The target is a reactive intermediate/imine deaminase from Microbacteriaceae.

Target sequence: MTGPDRSGRPEAVLRRIPAEAEADALSADAVVVAGTVYSTVIPTDEHDELAGSTIESQAEQAIANLDAVLRSAGSDLASIAHLTIHLTDISRDRAGFNAVYREWFPSDRVPVRCAVGVAALARPGMLVELTAIAAVTAPSGR

Starting nanobody, numbered sequentially along the chain: QVQLQESGGGLVQAGGSLRLSCAASGSISRKDPMGWYRQAPGKQREFVAISKKKLTPLAGSVKGRFTISRDNAKNTVYLQMNSLEPEDTAVYYCNVDNDYYHYWGQGTQVTVSA

Computed backbone of the complex, before any changes:
Amino acid sequence: MTGPDRSGRPEAVLRRIPAEAEADALSADAVVVAGTVYSTVIPTDEHDELAGSTIESQAEQAIANLDAVLRSAGSDLASIAHLTIHLTDISRDRAGFNAVYREWFPSDRVPVRCAVGVAALARPGMLVELTAIAAVTAPSGR
Amino acid sequence: QVQLQESGGGLVQAGGSLRLSCAASGSISRKDPMGWYRQAPGKQREFVAISKKKLTPLAGSVKGRFTISRDNAKNTVYLQMNSLEPEDTAVYYCNVDNDYYHYWGQGTQVTVSA
Repeated sequence: MTGPDRSGRPEAVLRRIPAEAEADALSADAVVVAGTVYSTVIPTDEHDELAGSTIESQAEQAIANLDAVLRSAGSDLASIAHLTIHLTDISRDRAGFNAVYREWFPSDRVPVRCAVGVAALARPGMLVELTAIAAVTAPSGR
Repeated sequence: QVQLQESGGGLVQAGGSLRLSCAASGSISRKDPMGWYRQAPGKQREFVAISKKKLTPLAGSVKGRFTISRDNAKNTVYLQMNSLEPEDTAVYYCNVDNDYYHYWGQGTQVTVSA
């Protein structure tokens, strides 16, 4: 009796990372569409806890997390086109963030970037969140 | 020019552990990131872990189960894999990522049986 045609509505061609979300997940770690990676990261460590209480410790952890998520999507830090830096206290923390940033982004491979102050982030004590738009890297030989 | 040699793969039952090693030789710096990727049958090669600067971030799927470490004196990176699952079955590739090139080993097979 029911519809014999199982073709559903067209889907956008997206690759989500991870491909199978946890049961109550609100977001993917990254989405790849048309060779472009979209991701946001927070400065949590391997125990899902904020990496210390200073901007320096949280910045380093967030940038390392971003590198890992981008690599999981076939990208990396050097392939970031645009980076948005959300700081809960930009007047206090911009300089400390930038000091860490310089250690991870060589000046010949910097992205377009925007640093903004925000009223709050999702976790108490979270000082920074990073949003990135990156290119999937070109296929290497073999 | 960098040559990479993986070892330590094998067959293990679910819940078990393995430790992979990758020795690098040639033109490698102690500061060049080293890491691991894997490729399961029918899938694309995927990131597992990297040792870069003083941090060792992991792919989300292996957090809490895998640990990466590095011995700079031996130019060797290790992947400790605990609580292995059948979904971890893959060829594991060592990687060196020096600002200009990715270098890859030939891979070591890890098979996790139910």

All structures and binding effects here are computed predictions, not measurements.

## Mutant 1: D97P

Binder D97, in CDR3, forms a salt bridge with target R71 and lies near target D76. What does D to P at position 97 do to affinity?

Result: It sharply lowers predicted affinity, and no reliable binding pose emerges. Proline removes the charge and may also distort the loop.

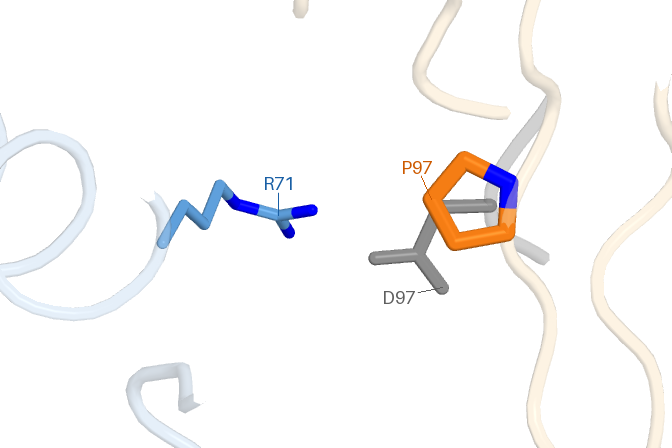
D97P overlaid on the baseline pose beside target R71, with the old side chain gray, the new one orange and target residues blue. Throughout, dashed lines are the polar contacts of just the one model drawn; the text goes by what most predictions agree on, which may be fewer bonds.

## Mutant 2: I50Y, D99A

Binder I50, in CDR2, rests on target R71, while binder D99, in CDR3, makes a salt bridge and a backbone hydrogen bond to target R109. True or false: I to Y at position 50 with D to A at position 99 would outperform the baseline?

Result: False, they roughly tie in predicted binding, so the baseline stays. Binder Y50 hydrogen-bonds to target D67, and binder A99 touches target P106. The pose shifts, and new salt bridges from binder K53 to target E60 and E103 may offset those lost at binder positions 52 and 99.

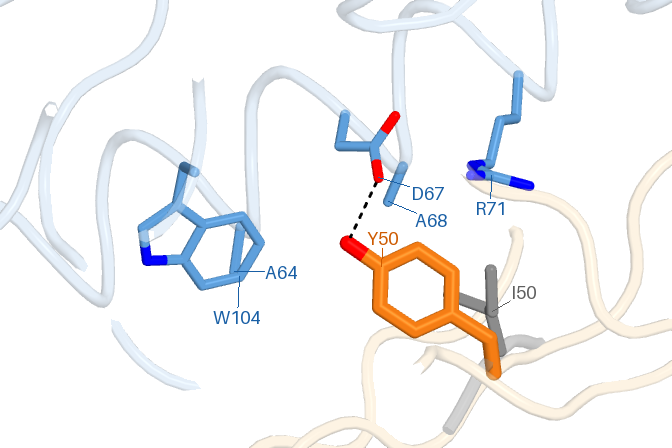
I50Y with target D67, R71 and W104.

## Mutant 3: K52V, H102N

Binder K52, in CDR2, pairs with target D67 and leans on target W104. Binder H102, in CDR3, grazes target R71. Does K to V at position 52 with H to N at position 102 weaken binding?

Result: Yes, predicted binding weakens, and the pose is uncertain. Valine cannot form the salt bridge, though either mutation could be responsible.

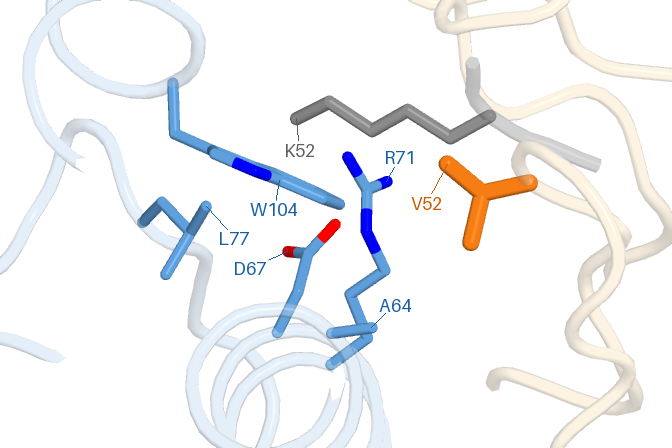
K52V with target D67, R71 and W104.

## Mutant 4: K52L, P57E

Binder K52 pairs with target D67, and binder P57, also in CDR2, sits against target A64 and A68. Does K to L at position 52 with P to E at position 57 raise, lower or preserve binding?

Result: It greatly lowers predicted binding, leaving no dependable pose. Losing a charge pair and placing an acid against helical alanines may both contribute.

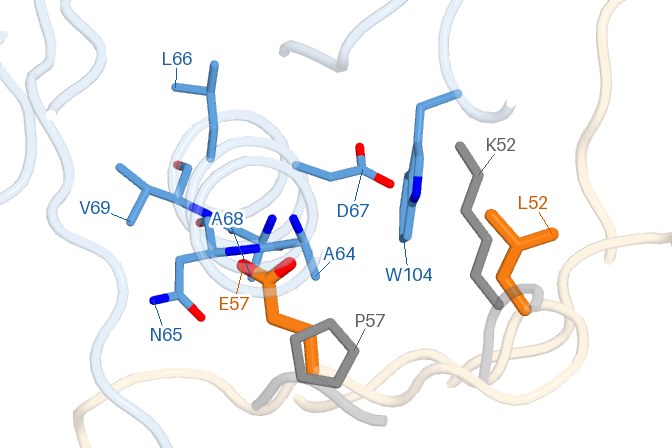
K52L and P57E overlaid on the baseline pose, with target A64, D67, A68 and W104.

## Mutant 5: K54Y

Binder K54, in CDR2, has no consistent target contact. Does K to Y at position 54 leave affinity intact?

Result: No, predicted affinity drops steeply, with no convincing pose. The baseline's contacts do not explain this.

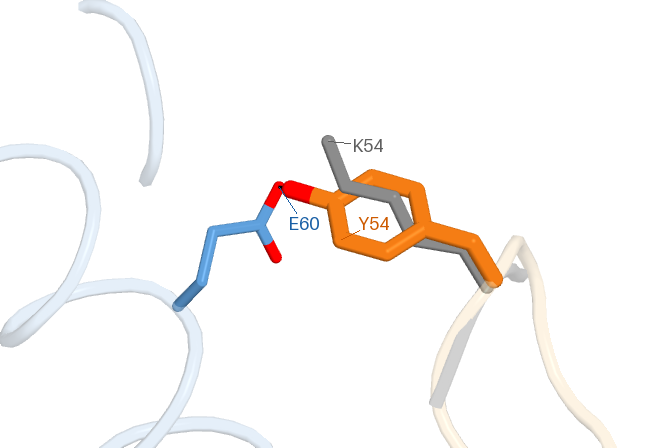
K54Y with target E60.

## Mutant 6: I50W, L55N

Binder I50 touches target R71, and binder L55, in CDR2, nestles against target E60, A64 and W104. Could I to W at position 50 with L to N at position 55 give a tighter hold?

Result: No, the modelled hold is much looser and the pose unresolved. Tryptophan may crowd the interface, or polar asparagine may suit leucine's greasy patch poorly.

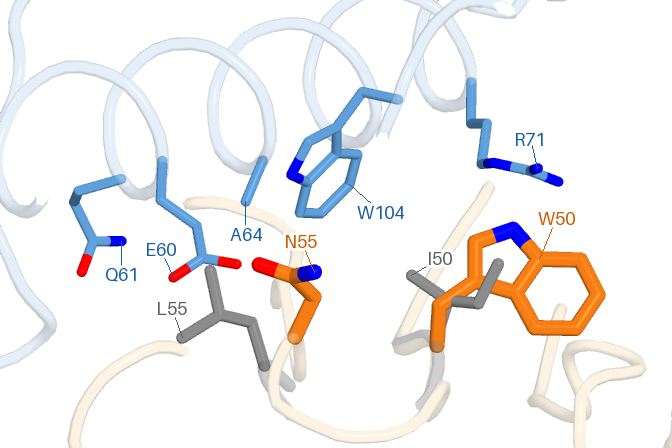
I50W and L55N overlaid on the baseline pose, with target E60, A64, R71 and W104.

## Mutant 7: D99Q, H102T

Binder D99 pairs with target R109, while binder H102 brushes target R71. What does D to Q at position 99 with H to T at position 102 do to affinity?

Result: It lowers computed affinity severely, and the binder cannot be placed reliably. Losing the charge pair is a plausible cause, but the two effects cannot be separated.

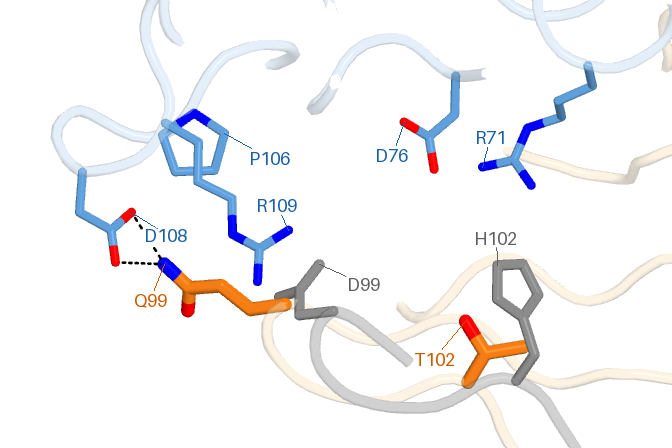
D99Q and H102T with target R71, D76 and R109.

## Mutant 8: Y101R

Binder Y101, in CDR3, makes no lasting target contact. True or false: Y to R at position 101 would outperform the baseline?

Result: True, it is predicted to bind better and becomes the baseline. Binder R101 also lacks a steady partner, but its neighbor Y100 now lies against target D76, A78 and P106. The benefit may be indirect, through the loop's shape.

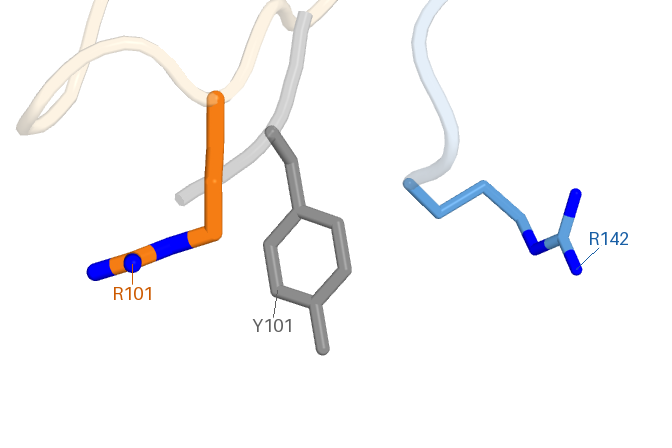
Y101R with target R142.

## Mutant 9: K53R

Binder K53, in CDR2, touches target E103 and W104 and hydrogen-bonds to the E103 backbone. Does K to R at position 53 weaken binding?

Result: No, predicted binding looks about the same, and the mutation is not kept. Arginine forms salt bridges with target E60 and E103 but loses the backbone bond, perhaps an even trade.

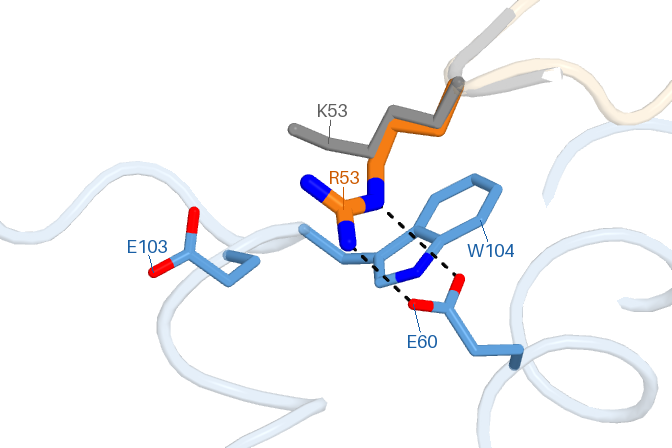
K53R with target E60, E103 and W104.

## Mutant 10: D97S, D99L

Binder D97 and D99 pair with target R71 and R109, respectively. Does D to S at position 97 with D to L at position 99 raise, lower or preserve binding?

Result: It lowers predicted binding. Serine hydrogen-bonds to target R71, and leucine contacts target A78, P106 and R109. Both salt bridges disappear, as does that of binder K52, and new ones from binder K53 apparently cannot compensate.

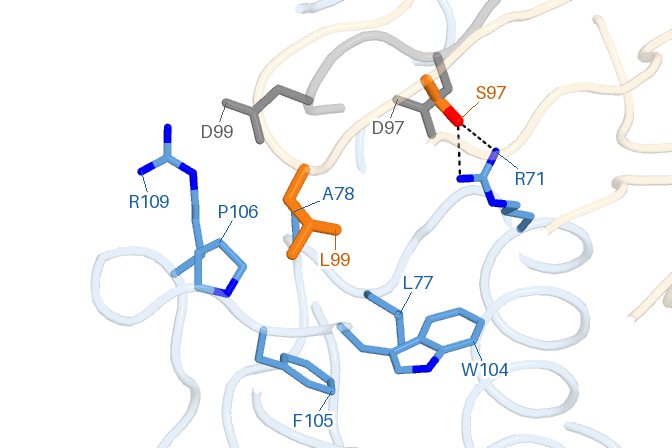
D97S and D99L with target R71, A78, P106 and R109.

## Mutant 11: K52N, H102M

Binder K52 pairs with target D67, and binder H102 touches target S140 in this baseline. Does K to N at position 52 with H to M at position 102 leave affinity intact?

Result: No, expected affinity drops. Asparagine retains contact with target W104 but not D67, and methionine only skims target R71. Binder D99 also loses its salt bridge, so weaker charge pairing may explain the decline.

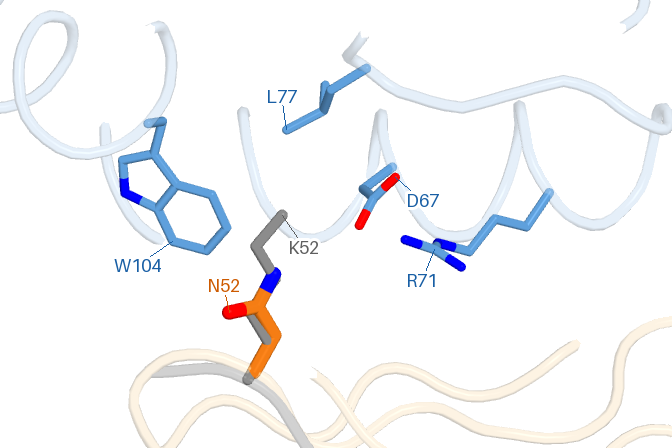
K52N with target D67, R71 and W104.

## Mutant 12: L55I, P57L

Binder L55 meets target E60, A64 and W104, while binder P57 meets target A64 and A68. Could L to I at position 55 with P to L at position 57 tighten the hold?

Result: No, the predicted hold is looser. Binder L57 keeps proline's partners, but I55 loses target A64, and binder D99 approaches the like-charged target D108. Poorer packing or repulsion may be responsible.

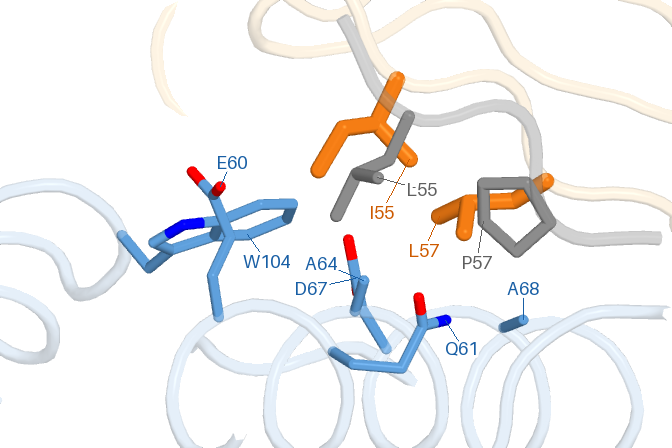
L55I and P57L with target E60, A64, A68 and W104.

## Mutant 13: L55I, Y100W

Binder L55 contacts target E60, A64 and W104. Binder Y100, in CDR3, covers target D76, L77, A78 and P106. What does L to I at position 55 with Y to W at position 100 do to affinity?

Result: It lowers modelled affinity. Tryptophan adds contact with target R109, but isoleucine loses target W104, and binder K52 loses its bridge to target D67. These losses seem to outweigh the gains.

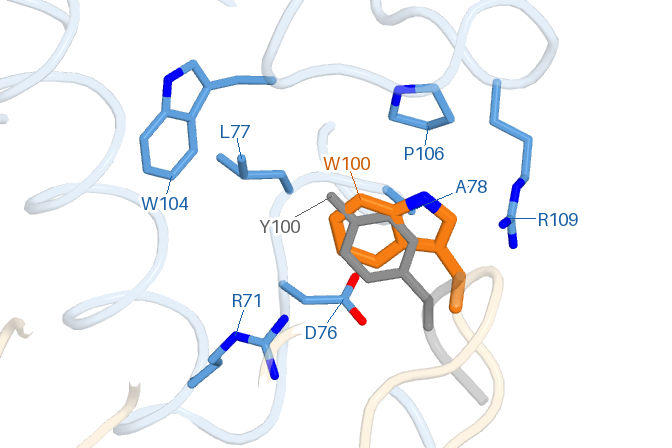
Y100W with target D76, L77, A78, P106 and R109.

## Mutant 14: D99N

Binder D99 forms a salt bridge with target R109. True or false: D to N at position 99 would outperform the baseline?

Result: False, it is predicted to bind less well. Asparagine hydrogen-bonds to target R109 but cannot pair with its charge. Since the side chain's size hardly changes, the negative charge probably matters.

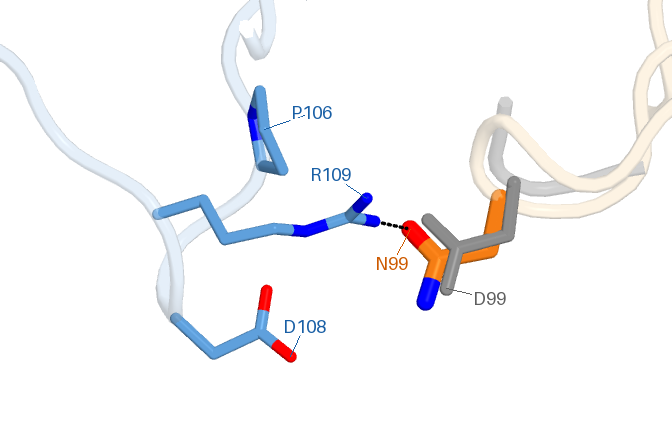
D99N with target P106, D108 and R109.

## Mutant 15: Y100L

Binder Y100 lies across target loop residues D76, L77, A78 and P106. Does Y to L at position 100 weaken binding?

Result: Yes, predicted binding is far weaker, without a trustworthy pose. Leucine may be too small to replace the broad, flat ring.

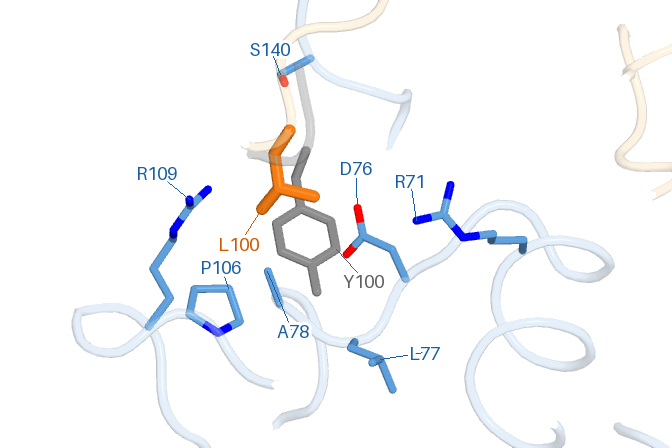
Y100L with target D76, L77, A78 and P106.

## Mutant 16: K53R, L55F

Binder K53 touches target E103 and W104, and binder L55 touches target E60, A64 and W104. Does K to R at position 53 with L to F at position 55 raise, lower or preserve binding?

Result: It greatly raises predicted binding, and both mutations are kept. Phenylalanine retains leucine's contacts and adds target Q61. Arginine bridges target E60 and E103 while keeping the backbone hydrogen bond. Since K53R alone makes little difference, the gain probably comes from the ring's fuller packing, by itself or in cooperation with arginine.

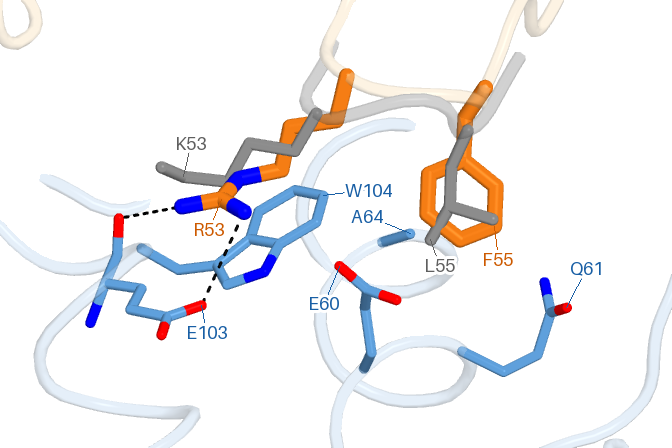
K53R and L55F with target E60, Q61, A64, E103 and W104.

## What this target wants

The best design carries K53R, L55F and Y101R and is predicted to bind far better than the start, with a confidently modelled interface.

Final sequence: QVQLQESGGGLVQAGGSLRLSCAASGSISRKDPMGWYRQAPGKQREFVAISKRKFTPLAGSVKGRFTISRDNAKNTVYLQMNSLEPEDTAVYYCNVDNDYRHYWGQGTQVTVSA

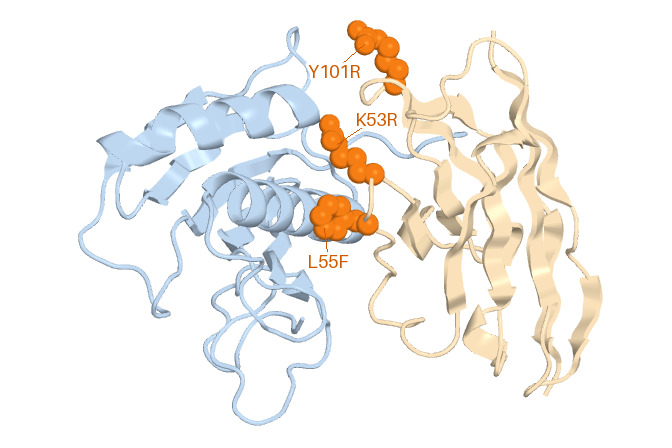
The final complex, with the target pale blue, the binder pale orange and the side chains of K53R, L55F and Y101R as orange spheres.

The predictions favor complementary charges. In CDR2, binder K52 pairs with target D67, and binder R53 with target E60 and E103. In CDR3, binder D97 and D99 pair with target R71 and R109. Basic residues are also favored at binder positions 54 and 101, which lack steady contacts at first but pair with target E60 and D108, respectively, in the final model.

They also favor two aromatic binder residues: F55, alongside R53, against the target helices, and Y100 against the target loops.

The predictions argue against proline at binder position 97, tyrosine at 54, leucine at 100 and neutralizing D99. Replacing binder K52 or putting isoleucine at 55 also looks unfavorable, although those mutations appear only in pairs.